A minibinder against the protein-export protein SecB

The binder covered a surface of SecB, from an Alphaproteobacteria bacterium, made of an exposed β-strand edge, the adjoining sheet, and nearby helices and loops. All structures and binding outcomes described here were computed, and none was tested experimentally.

Target sequence: MNGNGANGATDTKRRVTIGAQYVKDLSFESPNAPMSFNELETRPEIGIDLNVEARPLQDNHFEVVLHVTARAKRGDNILFLVELSYGAVASVPPVPDEARSRVVGSEVPKLLFPFARGIIANAVRDGGFPPFLIDPIDFDALYERAAAAQASEQQQEAGGQSAHEEESGD

Starting binder, 76 residues: QIDDDFLWFKVRLKLDGEEREFIFFIDPDLTEGELEAYFERFLERNREFAGEFKPIIDRVKAEFRAFRAARRARRR

Predicted structure:
Amino acid sequence: MNGNGANGATDTKRRVTIGAQYVKDLSFESPNAPMSFNELETRPEIGIDLNVEARPLQDNHFEVVLHVTARAKRGDNILFLVELSYGAVASVPPVPDEARSRVVGSEVPKLLFPFARGIIANAVRDGGFPPFLIDPIDFDALYERAAAAQASEQQQEAGGQSAHEEESGD
Amino acid sequence: QIDDDFLWFKVRLKLDGEEREFIFFIDPDLTEGELEAYFERFLERNREFAGEFKPIIDRVKAEFRAFRAARRARRR
């Protein structure tokens, strides 16, 4: 029934909502301070590690944790290492599995990332280094490329063997 | 699977009866040491399930190394 009138206003939520947000773990290491401050004119090499963990909670709720590691080095010398595990409880509308994977794997991390990069920037500043903001990440583009790659691998599996694996553990 | 900024690997597995999903975003330009460090940090966060993750991590590392080797061969 596609009413264009009195019952078109629905009270049901149709989008993801983020409830609690919290730091699960944050560490900062500067093993070569204060010597690492002696060569401030040379720009350090910055490396970023990223992963996302999602697990079901009750009903339509998931815990999504964005894990970010920022490393700064000059040659073989470590300037600093920051590790952040930033979590949130997401309420996901009842949607098909494919749409839910997009919410958990792209939409939620996209919403969390600005907070995570801010926390990392503050940790770096408190460590005595110039503030560092991680460049924006296009989570939607990463998700779309992964989905396209999975479709291509499924075609290849029909003719051969090579695929992402789903592992079960107890 | 190929990306300008990151390679993307999704793994789904049950840990203690709960289905969990992990997405690894791996810079295709990582050095070997940086790749090892990436997974060492992951395992430290997941010490309780290191045994469950080890074969998965070994496979992801092998796929990453194969991709890196193929990409370098195509450039020269």

In the starting design, the binder's second strand paired with the target's edge strand, through backbone hydrogen bonds from E21, I23 and F25 to target A54, V52 and L50. The binder's first helix lay against the target's sheet. Each variant was made from the current lead, initially this design, and compared with it. All mutated positions belong to the binder.

The first variant combined R to V at position 12, R to T at 20 and E to I at 21, and predicted binding was reduced. Binder R20 had formed a salt bridge with target E53, E21 had paired with target A54, and R12 had lacked a steady partner. The variant could not be placed reliably on the target, so the cause remained unclear.

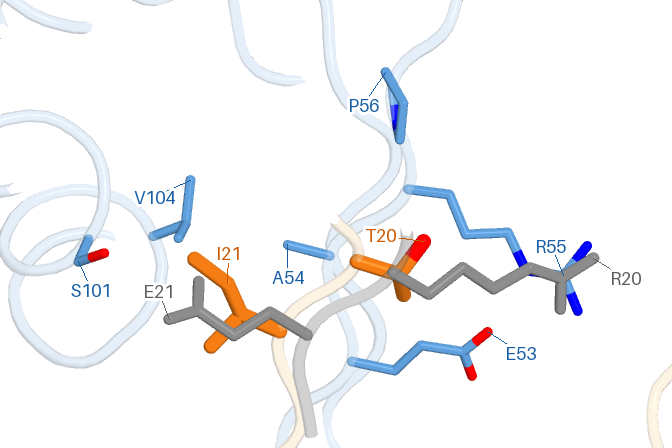
E to I at 21 and R to T at 20 near target E53, A54 and R55, with old side chains gray, new ones orange and target residues blue. Dashes in these pictures mark polar contacts in a single prediction; the discussion ignores those that don't recur across predictions.

Changing I to Y at position 2, D to F at 4 and L to N at 30 improved predicted binding. These loop positions had made little contact. In a shifted pose, Y2 packed against target P136, F4 lay against target D135 and I137, and N30 hydrogen-bonded to target D49 and R71. Rings suit the nonpolar parts of that target loop, and an amide suits charged neighbors, but the contributions could not be separated. This variant became the current lead.

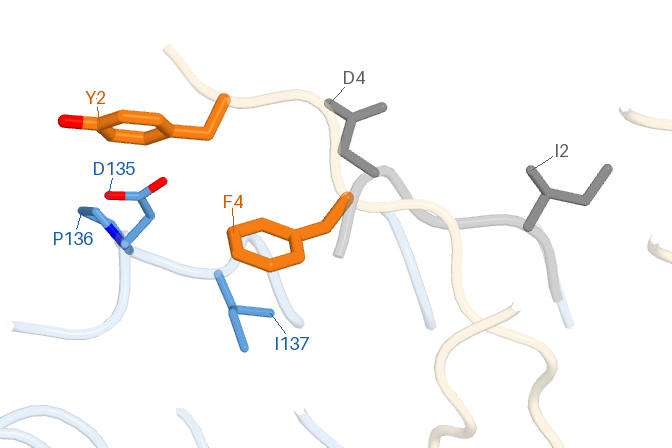
D to F at 4 and I to Y at 2 beside target D135, P136 and I137, with the old binder overlaid on the new pose.

With I to F at position 23 alone, predicted binding was improved. The isoleucine, on the binder's second strand, had packed against target V104. The phenylalanine kept the strand pairing and covered target V52, V104 and G105, probably filling more of the room left by the glycine's lack of a side chain. The mutation was carried forward.

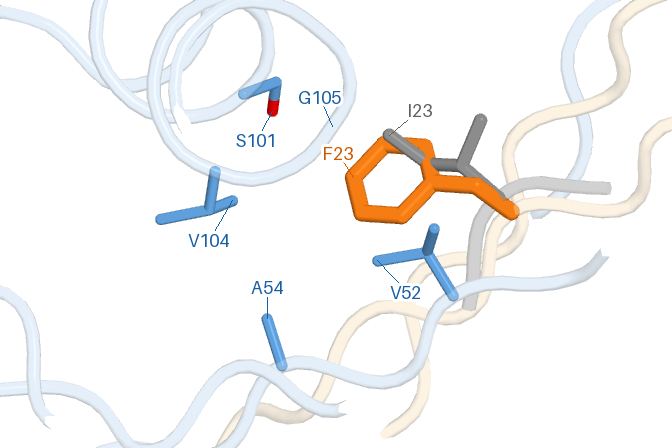
I to F at 23 among target V52, V104 and G105.

R to H at position 12 together with R to E at 41 greatly reduced predicted binding. Binder R12, on the first strand, had hydrogen-bonded to target S101. Both arginines had sat near like charges, R12 by target R100 and R41 by target R71, yet replacing them left no dependable model of the complex to explain the loss.

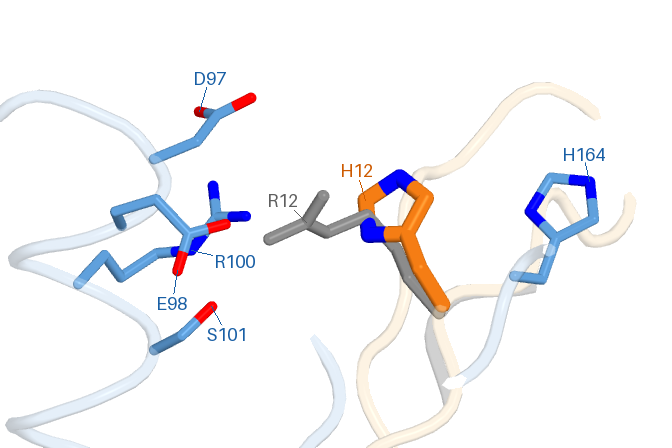
R to H at 12 near target R100 and S101, with the variant overlaid on the earlier pose.

The next variant carried E to M at position 21, F to Y at 23 and R to N at 59, and predicted binding fell sharply. Y23 reproduced the phenylalanine's contacts, and position 59 had no steady partner before or after. M21 kept the backbone pairing but lost the glutamate's salt bridge to target R100 and hydrogen bond to target S101. That was the most visible loss, although a cost from the tyrosine hydroxyl could not be excluded.

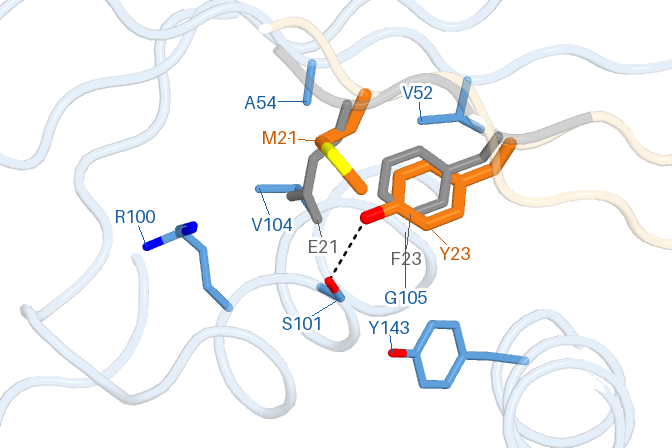
F to Y at 23 and E to M at 21 near target V52, R100, S101 and V104.

Predicted binding was greatly reduced by F to Q at position 6, F to W at 23 and R to K at 41. Binder F6, in the N-terminal loop, had nestled against target I48, I137 and L142, whereas the polar glutamine only grazed target R145. The bulkier W23 no longer packed against target V104. A salt bridge from K41 to target E83 evidently did not compensate.

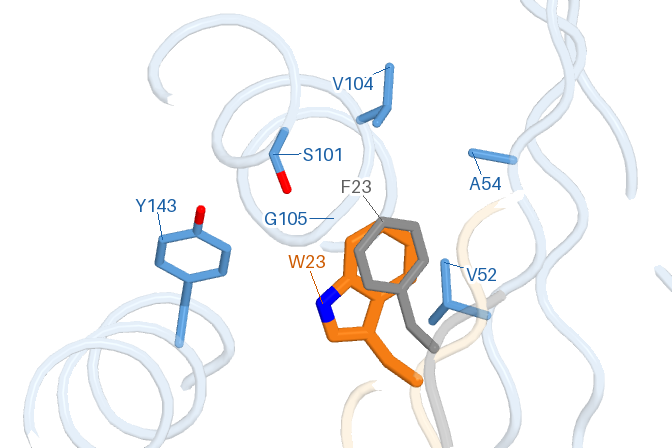
F to W at 23 beside target V52, V104 and G105.

Combining F to P at position 6, R to D at 12 and E to L at 21 caused a large reduction in predicted binding. Of the phenylalanine's hydrophobic partners, P6 retained only target L142. D12 lost the hydrogen bond to target S101, and L21 could not replace the glutamate's polar bonds to target R100 and S101. Any of these losses could have contributed.

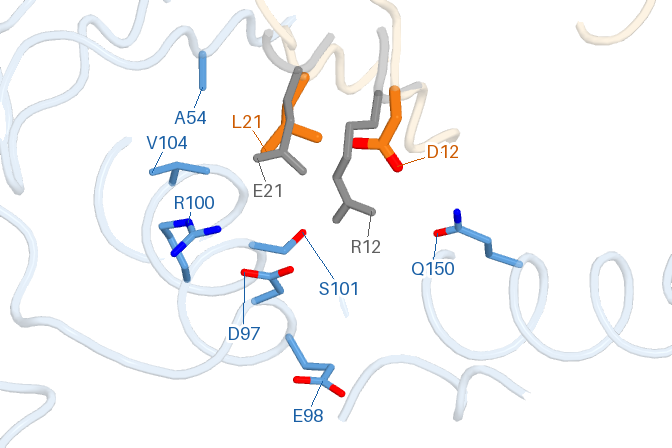
E to L at 21 and R to D at 12 near target R100 and S101.

For F to K at position 6, E to R at 18 and E to Y at 21, predicted binding was much reduced, and the pose shifted. R18 packed against target P56, and Y21 traded the salt bridge for packing against target A54, F62, S101 and V104. The charged K6 gave up the phenylalanine's hydrophobic contacts, a loss that plausibly outweighed the new packing.

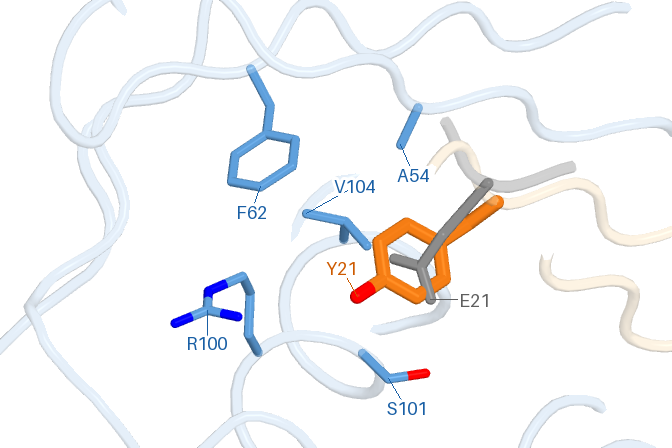
E to Y at 21 among target A54, F62, S101 and V104.

A variant with Y to T at position 2, F to Y at 9 and E to K at 63 showed reduced predicted binding. Binder Y2 had lain along target P136, I137 and D138, while the small threonine found no steady partner, the likeliest source of the decline. Position 9 stayed out of contact, and K63, on the second helix, gained a salt bridge to target E153.

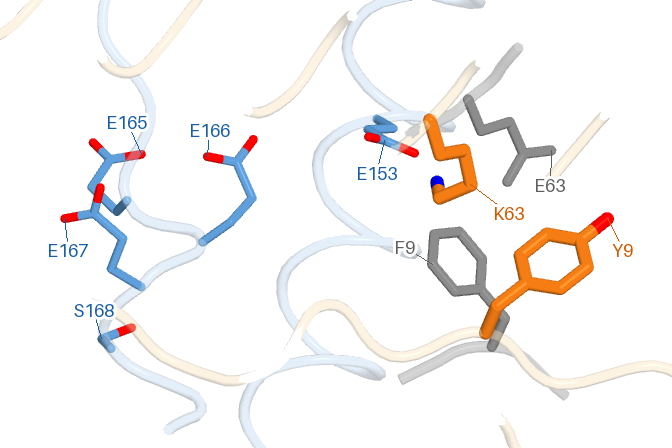
E to K at 63 and F to Y at 9, with target E153 and E165 to S168.

V to L at position 11, R to E at 45 and R to I at 59 reduced predicted binding substantially. Only R45, on the binder's first helix, had made a steady contact, a hydrogen bond to target H67. A glutamate there might be repelled by nearby target E53, but the variant's placement was too uncertain to confirm this.

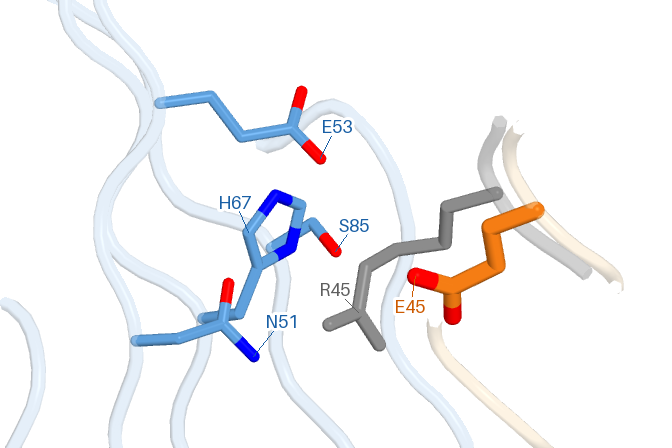
R to E at 45 near target E53 and H67, with the variant overlaid on the earlier pose.

When E to Y at position 21 was paired with E to G at 63, predicted binding was reduced. The tyrosine packed against target A54, R100, S101 and V104 and hydrogen-bonded to R100, but the salt bridge disappeared, as did binder R12's hydrogen bond to target S101. Added packing may have been a poor substitute for charge pairing. Position 63 had no steady target contact, though glycine could have weakened its helix.

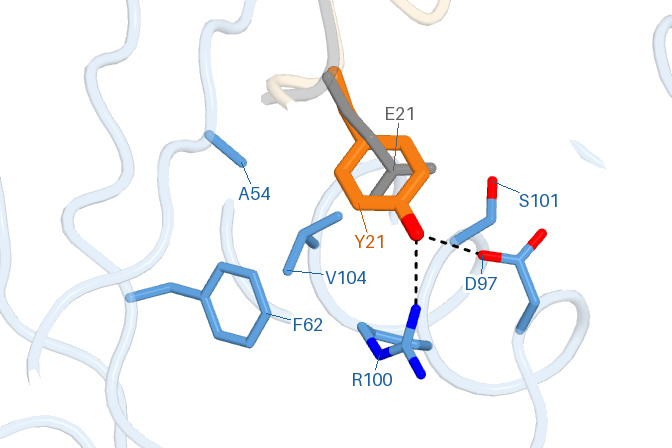
E to Y at 21 beside target A54, R100, S101 and V104.

On its own, F to P at position 6 reduced predicted binding. The proline touched target L142 but no longer reached target I48 or I137, and binder F4 lost its contact with target D135. This isolated mutation suggested that the hydrophobic patch needed a large nonpolar side chain, although proline may also have distorted the loop.

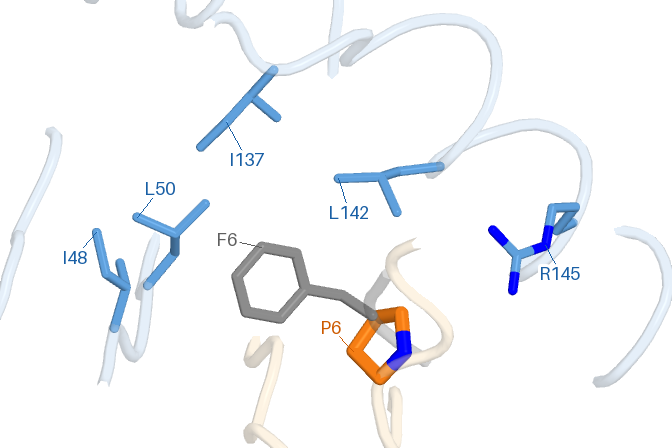
F to P at 6 near target I48, I137 and L142.

Mutating Q to M at position 1, Y to P at 2 and E to Y at 34 led to greatly reduced predicted binding. Position 1 lost its faint contact, and P2 lost the tyrosine's packing along target P136 to D138. On the first helix, Y34 rested against target R71, where the glutamate had only brushed target K73. As with threonine, removing the ring at position 2 was a plausible cause.

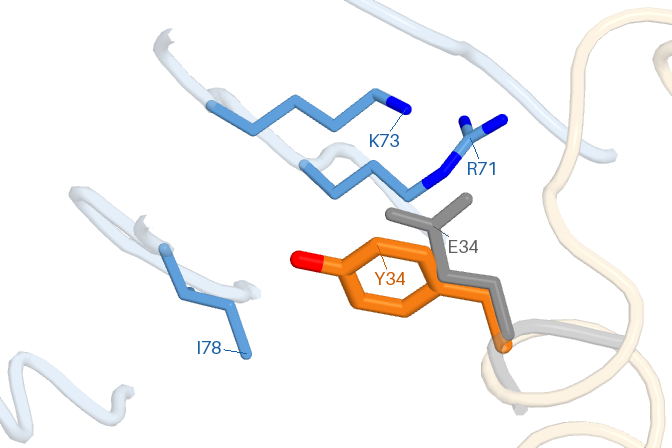
E to Y at 34 near target R71 and K73, with the old binder overlaid on the new pose.

D to R at position 3 with R to T at 20 gave improved predicted binding. Binder D3 had sat near the like charge of target D135. R3 instead packed against that residue and formed backbone hydrogen bonds with target P136 and D138. T20 lay against target R55, as the arginine had, but without a positive charge. Both mutations may have eased repulsion, and neither was tested alone. This variant became the current lead.

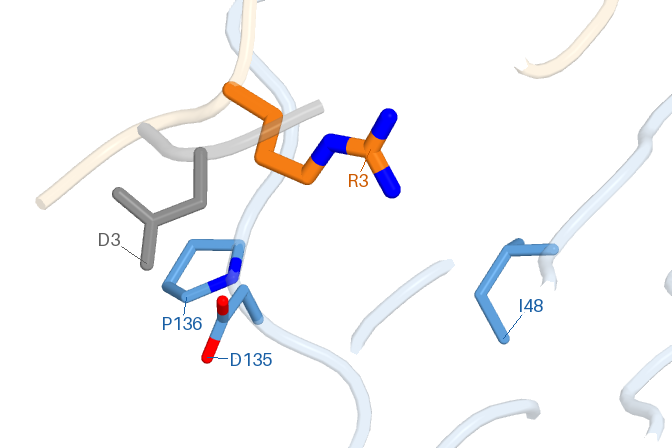
D to R at 3 beside target D135 and P136.

The single mutation F to L at position 23 greatly reduced predicted binding. The phenylalanine had spanned target V52, S101, V104 and G105, and with leucine no reliable complex emerged. Ring shape apparently mattered beyond hydrophobicity, although the contacts did not explain why isoleucine had allowed a pose in earlier designs.

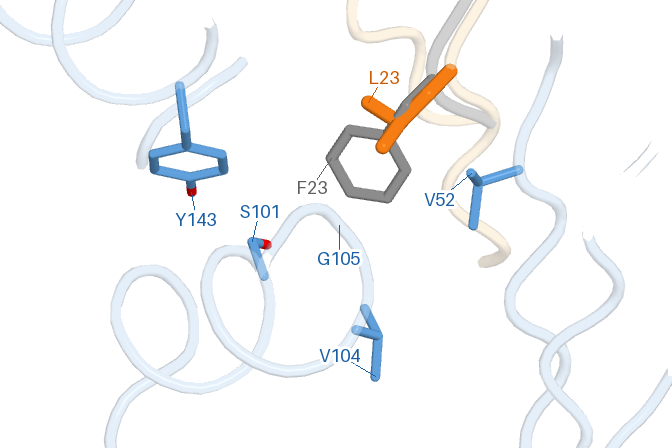
F to L at 23 near target V52, V104 and G105, with the variant overlaid on the earlier pose.

With F to P at position 6 and E to R at 63, predicted binding dropped steeply. The proline kept target L142 but lost the packing against target I48, L50 and I137 and a backbone hydrogen bond to target R145. Binder Y2 left target P136 and D138, suggesting that F6 helped position the whole loop. R63's salt bridge to target E153 did not make up the difference.

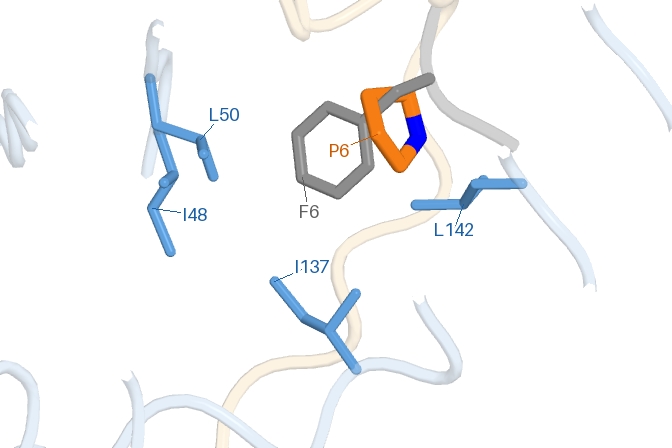
F to P at 6 near target I48, L50, I137 and L142.

Q to G at position 1 and L to E at 7 together reduced predicted binding. Position 1 remained marginal, while E7, on the first strand, formed a salt bridge with target R145 where leucine had lacked a steady partner. However, the pose shifted, and target P136 lost both its packing with binder Y2 and its backbone bond to binder R3, which may have cost more than the bridge gained.

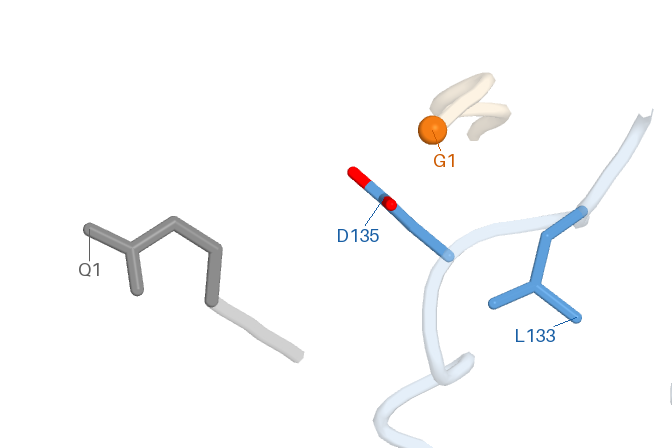
Q to G at 1 near target L133 and D135, with the old binder overlaid on the new pose.

Predicted binding was strongly reduced after F to P at position 6, E to G at 19 and E to I at 21. P6 again retained only target L142, and I21 lost the polar bonds to target R100 and S101. Position 19 still only skimmed target A54 and P56. The pose shifted, probably reflecting the weakening of two separate parts of the interface.

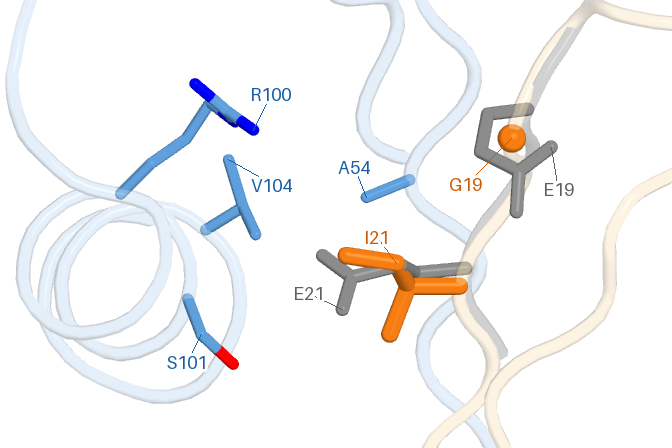
E to I at 21 and E to G at 19 near target A54, R100 and S101.

The best design overall carried I to Y at position 2, D to R at 3, D to F at 4, R to T at 20, I to F at 23 and L to N at 30. Its predicted binding was greatly improved over the start, and its interface was modelled with confidence.

Final binder: QYRFDFLWFKVRLKLDGEETEFFFFIDPDNTEGELEAYFERFLERNREFAGEFKPIIDRVKAEFRAFRAARRARRR

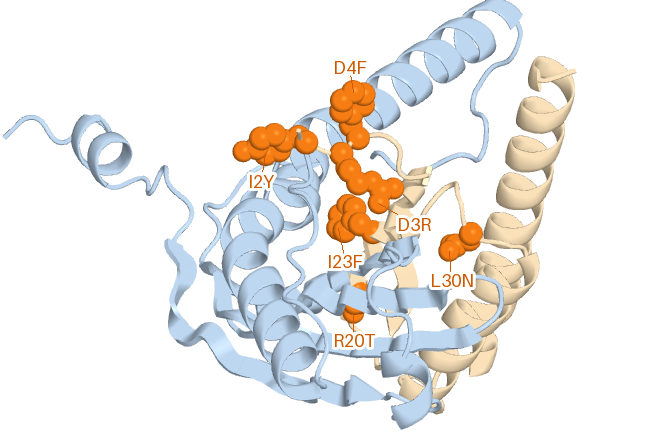
The final complex, with the target pale blue, the binder pale orange and side chains that differ from the start as orange spheres.

Overall, the predictions favored a binder strand paired with target L50, V52 and A54, supported by aromatic side chains. The firmest evidence, from single mutations, was for phenylalanine at binder position 23, over target V52, V104 and G105, and at position 6, against target I48, L50, I137 and L142. Binder F25 and W8 extended this hydrophobic contact but were never varied.

Combined mutations gave more tentative support for aromatic rings at binder positions 2 and 4 and arginine at 3, along the target loop around P136 and neighboring L142. They also favored glutamate at 21 facing target R100 and S101, arginine at 12 reaching target S101, and asparagine at 30 beside target D49. The predictions argued against proline or polar residues at 6, aliphatic residues at 23, loss of the ring at 2 or the acid at 21, and relying on peripheral salt bridges to replace central packing.